# Designing a minibinder for ribosomal silencing factor RsfS

The target, RsfS: MRDLAVAALEDAKGQDIQVIDLADRSSFADYMIIVSGTSTRQVKAMSDRLIDNVRAHGIRPLGVEGAREAEWILVDLADVVVHLMLPQTRAFYNLEKLWAAPPASRSLRA

The starting minibinder, 82 residues long: SLEEIEREIRSLRRNLFAIKGLLILLEFVDEVEEELEEADDVDEEEKAERKEEIREIKQKLEEPLDVRMKEFEEDFERALRQ

Predicted complex (target, then binder):
């Protein structure tokens, strides 16, 4: 699932794809992916392409939230949760500090 | 009506997925803070500065979580009164 989701986001021209391994610490998912799109239109299009791609591989998303506003879309793929954001949303929450400096050993980068 | 029930269920599901996604992100924030506490290659002054940054991130993320939790509770209460 992780590799399929990353490939779909790359094909959709997703920016700054951050893959985070949650395996030992989360009962909800194995991986979390954070990716940026340059506009709400691109964020929405990326979300749609991700969903279409996983469905083409026989996987049904558990949920999608935020698609109308598209400033922050969450796609729940069960084992993988994908956050699709505008760069300003990502900067507002200062998320880069979570993986940009030591210790960042649990972060997996695409 | 069935349409009203479907709308309430969809709203509850959307809020639940949003809450789940935010909780997973907050779980990761807690993990980063824990790893920082255990790090040997970061001095205490740097640890204090980075812990403050992480706590600020957590505090900001609690706002959308609280909004979604309140919306879920209101939708749930409304559904029970139907």
């Amino acid at each position: 699932m992780r590799d399929l989701a990353v490939a779909a986001l790359e094909d959709a021209k997703g920016q700054d794809i951050q893959v985070i391994d949650l395996a030992d610490r989360s009962s909800f998912a194995d991986y979390m992916i954070i990716v940026s799109g340059t506009s709400t239109r691109q964020v929405k299009a990326m979300s749609d392409r991700l969903i279409d791609n996983v469905r083409a591989h026989g996987i049904r998303p558990l949920g999608v939230e935020g698609a109308r506003e598209a400033e922050w879309i969450l796609v729940d793929l069960a084992d993988v949760v994908v956050h699709l954001m505008l760069p300003q949303t990502r900067a507002f929450y200062n998320l880069e500090k979570l993986w940009a400096a030591p210790p960042a050993s649990r972060s997996l980068r695409a | 009506s069935l349409e009203e029930i479907e709308r309430e269920i969809r709203s509850l599901r959307r809020n639940l997925f949003a809450i789940k996604g935010l909780l997973i992100l907050l779980e990761f924030v807690d993990e980063v803070e824990e790893e920082l506490e255990e790090a040997d290659d970061v001095d205490e002054e740097e640890k204090a500065e980075r812990k403050e940054e992480i706590r600020e991130i957590k505090q900001k993320l609690e706002e959308p979580l609280d909004v979604r939790m309140k919306e879920f509770e209101e939708d749930f209460e409304r559904a029970l009164r139907q």

The binder lays two helices against RsfS. Helix 1 crosses a sheet bearing the target's Ile20, Met32, Leu62 to Glu65, Trp72 and Val81, and reaches the loop from Arg25 to Phe28. Helix 2 follows the target's helical stretch from Phe92 to Leu98.

All structures and binding effects described here come from a structure prediction model, not from laboratory experiments. Each step makes one or more substitutions in the parent, the best design so far.

## The strand around Gly63

What does F17T do to the starting design? The binder's Phe17, on helix 1, rests on the target's Leu62 and Gly63. The variant is a better predicted binder and becomes the parent. Thr17 lies against the target's Gly63, Val64, Glu65 and Leu74, and the binder's Lys20 gains a hydrogen bond to the backbone of target Phe28. A compact, branched side chain probably lets the helix settle onto the sheet more snugly than a ring does.

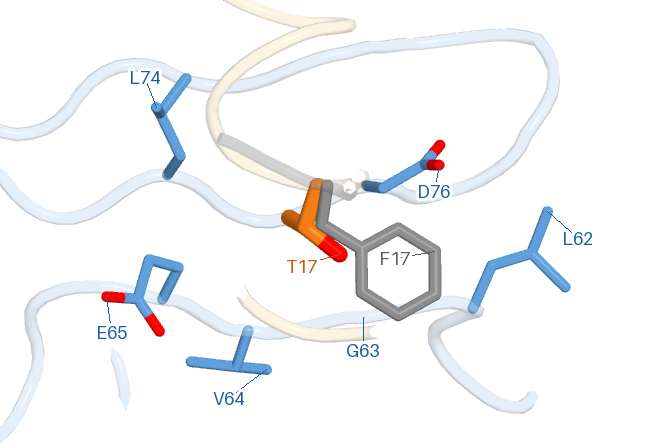
F17T beside target Leu62 to Glu65, Leu74 and Asp76, with the old side chain gray, the new one orange and the target's residues blue. Only one of the repeated predictions is pictured each time, with dashes for its possible hydrogen bonds; only those that persist from model to model count as bonds in the text.

## The flanks of the interface

How does R14D/E34W/K60R compare? On helix 1, Arg14 leans on the target's Glu65 and Glu34 grazes its Arg25; on helix 2, Lys60 hydrogen-bonds to the backbone of target Phe92 and touches Tyr93. The set is predicted to be tolerated, without gain, so the parent stays. Arg60 repeats the lysine's contacts, while Asp14 and Trp34 only skim the target, which suggests that little of importance changes.

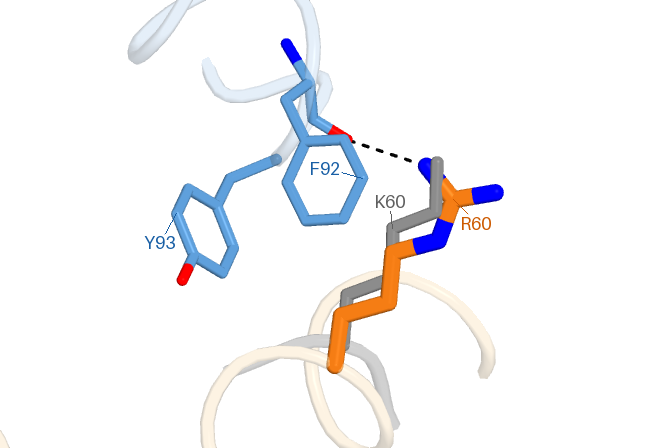
K60R next to target Phe92 and Tyr93.

What follows from I24L/R50K/K60Q? The binder's Ile24 sits among the target's Leu22, Phe28, Met32 and Val81, Arg50 brushes its Ala101 and Pro102, and Lys60 holds the Phe92 backbone. Predicted binding is about the same, and the parent is retained. Leu24 trades target Met32 for Ala29 in the same hydrophobic patch, and Lys50 makes no lasting contact. Gln60 keeps the hydrogen bond, so a positive charge seems dispensable there.

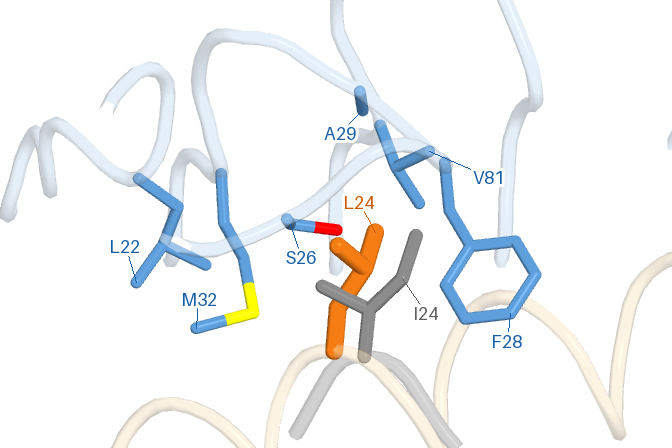
I24L among target Leu22, Phe28, Ala29, Met32 and Val81.

What happens when two glutamates are shortened in E31S/E53D? The binder's Glu31 forms a salt bridge with target Arg25, and its Glu53 forms one with Lys97. The pair is predicted to be neutral and is not carried forward. Asp53 preserves its bridge, Ser31 still touches Arg25, and the binder's Glu35 takes over the pairing with that arginine. Neighbouring acids can apparently cover for one another here.

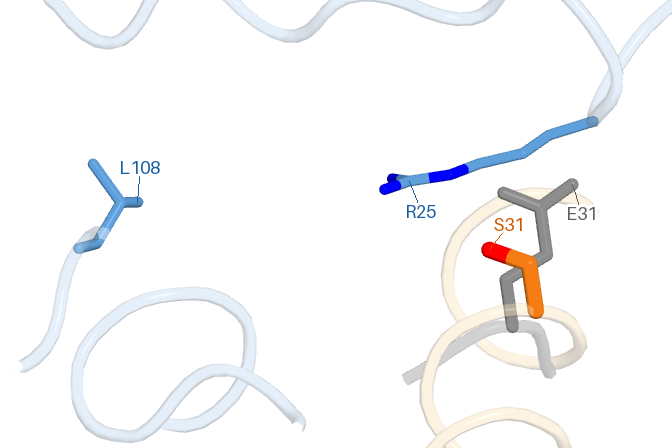
E31S with target Arg25 and Leu108.

Where does E4K/E27D/K51I/I57T lead? The binder's Glu27 hydrogen-bonds to target Ser26 and touches Phe28, its Ile57 lies on Asn94 and Leu98, and Glu4 and Lys51 have no stable contact. This design is predicted to bind more tightly and is the new parent. Thr57 donates a hydrogen bond to the backbone of target Tyr93, Asp27 only grazes Ser26, and positions 4 and 51 remain clear of the target. The new hydrogen bond is a plausible contributor, but no substitution can be credited individually.

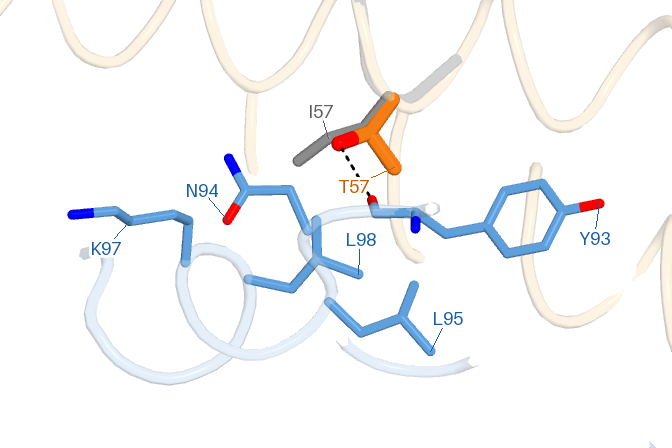
I57T against target Tyr93, Asn94, Leu95, Lys97 and Leu98.

## The middle of helix 1

What is the effect of F28W/E34D/L36V? The binder's Phe28 nestles among the target's Ile20, Met32, Leu98 and Arg106, while Glu34 just reaches Arg25 and Leu36 has no lasting contact. The result is a poorer predicted binder, so the parent stands. Trp28 keeps target Ile20 and Met32 but loses Leu98 and Arg106, and the salt bridges from the binder's Glu31 and Glu35 to Arg106 disappear. Asp34 and Val36 sit clear of the target. The larger ring may fit this pocket badly, although it is not tested alone.

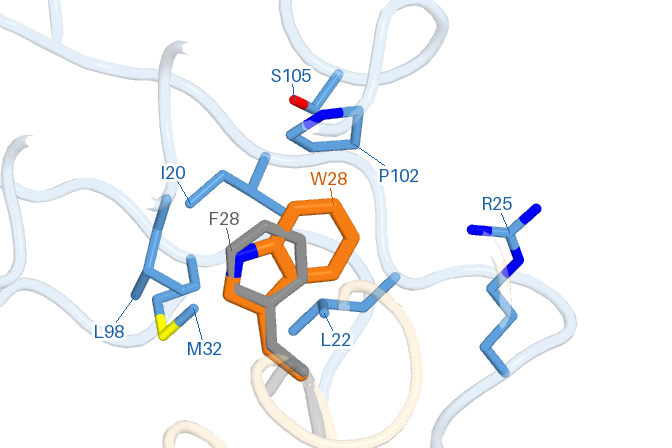
F28W near target Ile20, Leu22, Arg25, Met32 and Leu98.

How does the design fare with V29A/E31S/A79L? The binder's Val29 touches target Leu98, Glu31 lies on Arg25 and pairs with Arg106, and Ala79 on helix 2 is away from the target. The combination is predicted to be advantageous and replaces the parent. Ala29 still meets Leu98, Ser31 still meets Arg25, and Leu79 makes no contact. The binder's Asp27 now hydrogen-bonds to target Ser26, and its Phe28 reaches Arg25. Smaller side chains may ease the helix toward this loop, though E31S brought no gain earlier in different company.

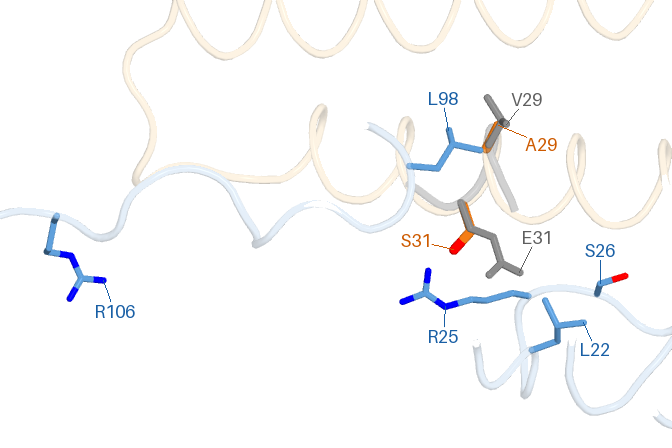
V29A and E31S with target Arg25, Ser26, Leu98 and Arg106.

What does L22F do on its own? The binder's Leu22 lies against the target's Trp72. It is predicted to be tolerated but no better, and the leucine is kept. Phe22 touches the same tryptophan and nothing more, so either hydrophobic side chain seems to suffice.

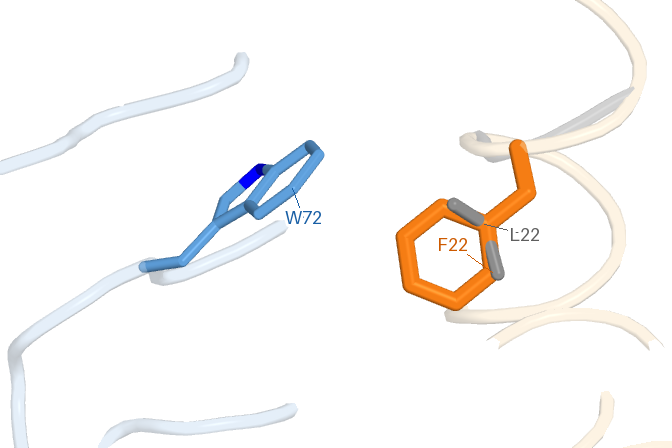
L22F beside target Trp72.

## The contacts at Phe92 and Glu65

How does K60R behave by itself? The binder's Lys60 touches target Phe92 and Tyr93 and hydrogen-bonds to the Phe92 backbone. Predicted binding is essentially unchanged, as is the parent. Arg60 makes the same contacts, as one might expect of another long side chain ending in a hydrogen-bond donor.

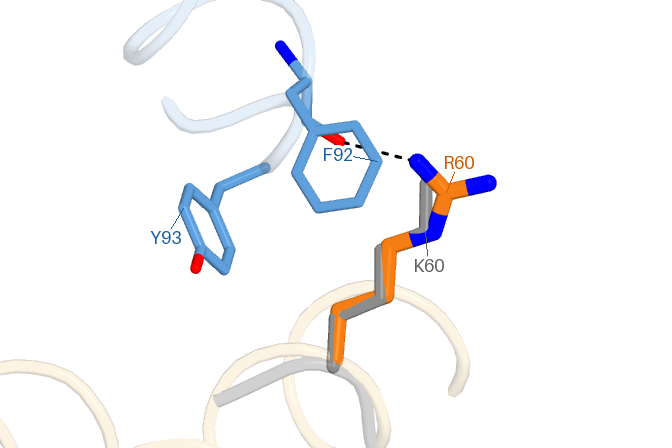
K60R with target Phe92 and Tyr93.

What about R14T/K60V? The binder's Arg14 now has a salt bridge with target Glu65, and Lys60 has its bond to Phe92. This variant is predicted to bind more weakly and is set aside. Both new residues still touch their old partners, but the bridge and the hydrogen bond are gone. Position 60 is the likelier cause: the tolerated arginine and glutamine both keep the bond, which a valine side chain cannot make, and position 14 has already accepted aspartate. The pair does not settle the matter, however.

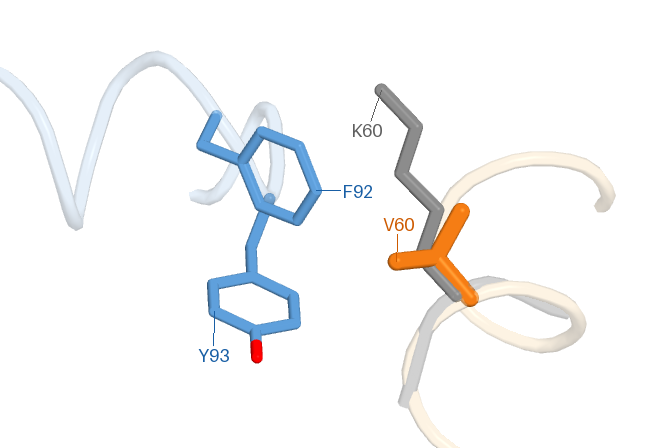
K60V facing target Phe92 and Tyr93.

What comes of T17N/L36E? The binder's Thr17 covers target Gly63, Val64, Glu65 and Leu74, and Leu36 has come to rest on Pro103. The pair is predicted to be severely damaging, and the parent remains. Asn17 touches only Gly63, Glu36 leaves the target, and the binder's Lys20 loses its bond to the backbone of target Phe28. Both substitutions replace nonpolar surface with polar groups, so lost packing at either position could be responsible.

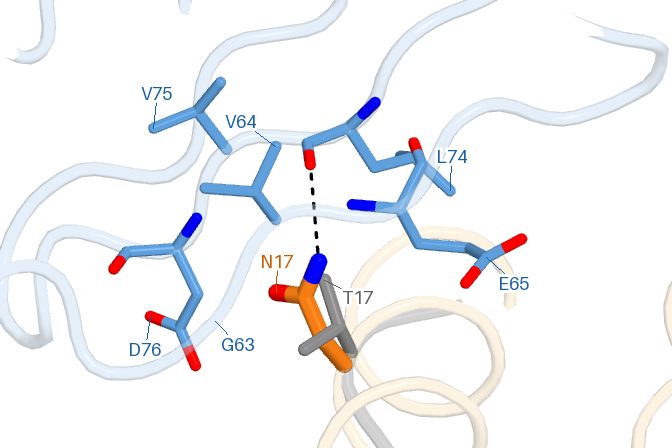
T17N over target Gly63, Val64, Glu65, Leu74 and Asp76.

## The sheet face and the region around Leu98

How does the interface respond to G21L/L25F/E35D/T57Y? The binder's Gly21 passes lightly over target Leu74, Val81 and His83, and Leu25 sits on Met32, Trp72 and His83. Its Glu35 pairs with target Arg25, while Thr57 bonds to the Tyr93 backbone and touches Leu98. This is a far poorer predicted binder and is discarded. The binder shifts on the target: Leu21 meets Glu65 and Trp72, Phe25 turns toward Leu95 and Leu98, Asp35 moves to Ser26 and Ser27, and Tyr57 spreads over Asn94, Lys97 and Leu98. The binder's Thr17 loses target Gly63 and Val64. The added bulk probably pushes the helices out of position, at a cost the new contacts do not repay.

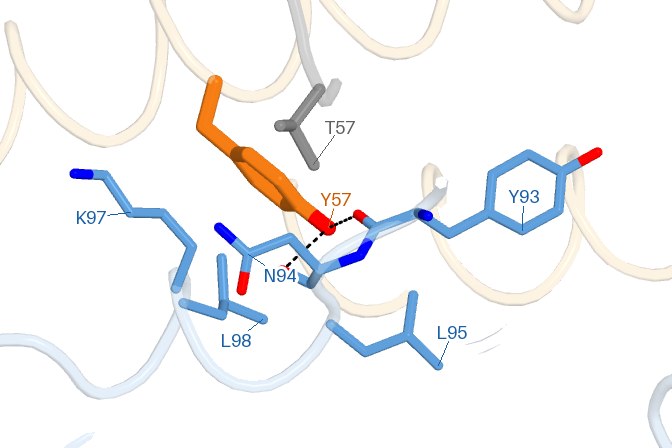
T57Y alongside target Tyr93, Asn94, Leu95, Lys97 and Leu98.

What difference does R14G/T17I make? The binder's Arg14 pairs with target Glu65, and Thr17 spans Gly63 to Glu65 and Leu74. The design is predicted to bind about as well as the parent, which is kept. Gly14 gives up the salt bridge, while Ile17 holds Gly63 to Glu65 without Leu74. Isoleucine branches at the same carbon as threonine, so shape may matter more at position 17 than the hydroxyl does.

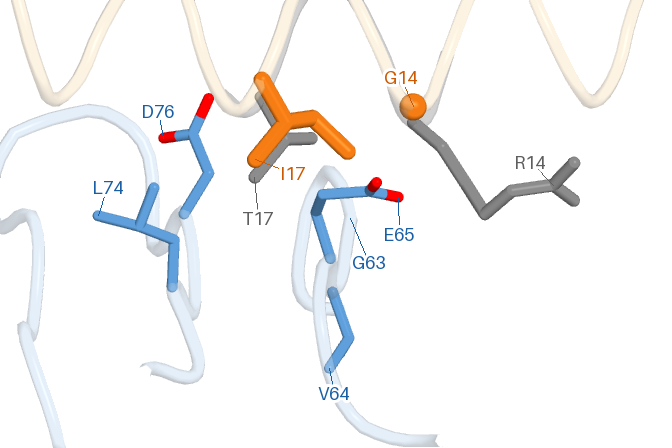
R14G and T17I by target Gly63, Val64, Glu65, Leu74 and Asp76.

How does L25S/A29M turn out? The binder's Leu25 contacts target Met32, Trp72 and His83, and Ala29 contacts Leu98. The variant is predicted to bind far more weakly and is dropped. The model cannot place it reliably, so no new contacts can be described. Serine presumably leaves a hydrophobic patch uncovered, and methionine may crowd a spot that has accepted only valine and alanine.

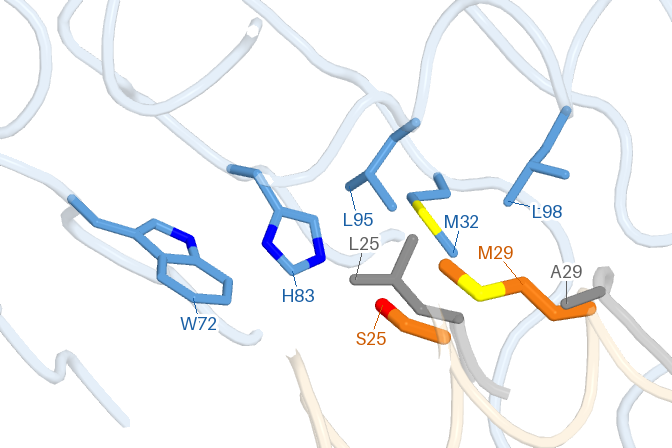
L25S and A29M with target Met32, Trp72, His83, Leu95 and Leu98.

## The loops around the site

What results from R50A/D66N on helix 2? The binder's Arg50 hydrogen-bonds to the backbone of target Lys97, and Asp66 has no stable contact. The pair gives a better predicted binder, which becomes the parent. Ala50 just brushes target Ala101 and Pro102, and Asn66 stays off the target. The binder's Phe28 and Val32 gain target Arg106 and its Leu36 gains Pro102, while Ala29 and Thr57 lose Leu98. Removing a long side chain may make room for the target's proline-rich loop, but the contacts do not clearly explain the gain.

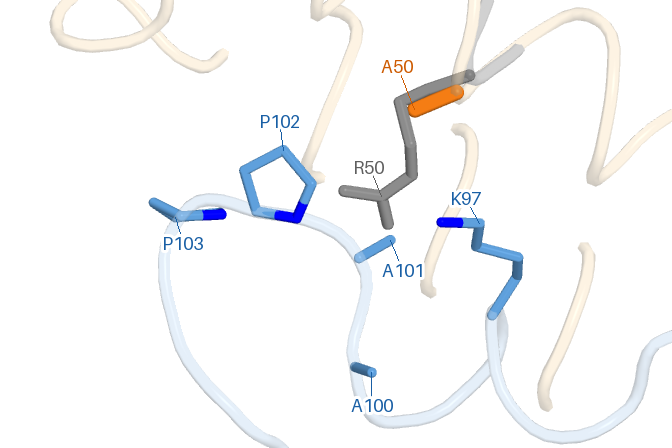
R50A near target Lys97 and Ala100 to Pro103.

What does K20Y/I24Y/D27Q bring? The binder's Lys20 forms a salt bridge with target Asp76, bonds to the backbones of Phe28 and Ala78, and touches Val81. Its Ile24 sits among target Leu22, Phe28, Met32 and Val81, and Asp27 bonds to Ser26. The set is predicted to be highly damaging and is not adopted. Tyr20 only grazes Asp76, Tyr24 loses Leu22 and Met32 while gaining Ala29, and Gln27 makes no hydrogen bond. Losing the lysine's polar network is a likely cause, perhaps compounded by a ring at position 24.

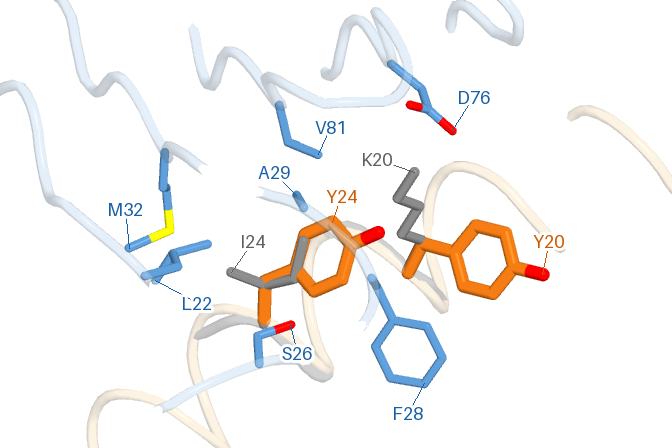
K20Y and I24Y among target Leu22, Phe28, Met32, Asp76 and Val81.

## The whole interface

The best design overall carries E4K/F17T/E27D/V29A/E31S/R50A/K51I/I57T/D66N/A79L. It is a far better predicted binder than the starting design, and its interface is modelled with confidence.

Its sequence: SLEKIEREIRSLRRNLTAIKGLLILLDFADSVEEELEEADDVDEEEKAEAIEEIRETKQKLEEPLNVRMKEFEEDFERLLRQ

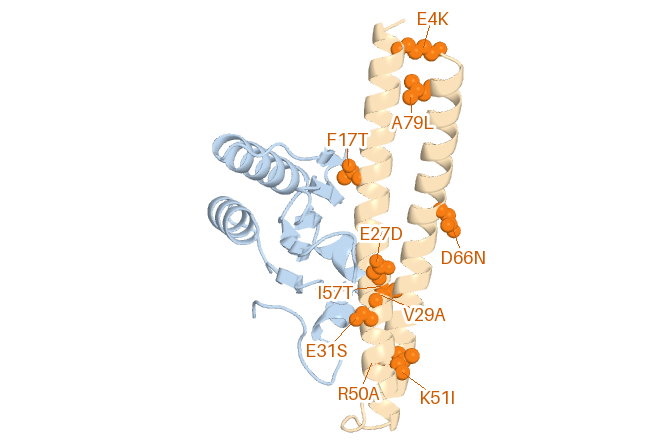
The final complex, with the target pale blue, the binder pale orange and the side chains that differ from the start as orange spheres.

The predictions favor a binder whose first helix lies close to the RsfS sheet. Position 17 does best with a compact, branched side chain over target Gly63 to Glu65; threonine there is the only gain traced to a single substitution. The hydrophobic core uses isoleucine or leucine at 24, leucine at 25 and phenylalanine at 28, around the target's Met32. Leucine or phenylalanine at 22 covers target Trp72.

Around that core, the favored designs keep Lys20 for target Asp76 and nearby backbone, Asp27 for Ser26, and Glu35 for Arg25 and Arg106. On helix 2 they place Thr57 against the target's Tyr93 backbone and a long hydrogen-bond donor at 60 against that of Phe92. Small residues appear to suit binder positions 29, 31 and 50, while 14 and 34 seem permissive.

The predictions disfavor designs that add bulk at binder positions 20, 21, 24, 25, 28, 29 or 57, put asparagine at 17, serine at 25 or glutamate at 36, or remove the donor at 60. Each of these warnings rests on substitutions made together, so the pattern is firmer than the verdict on any one residue.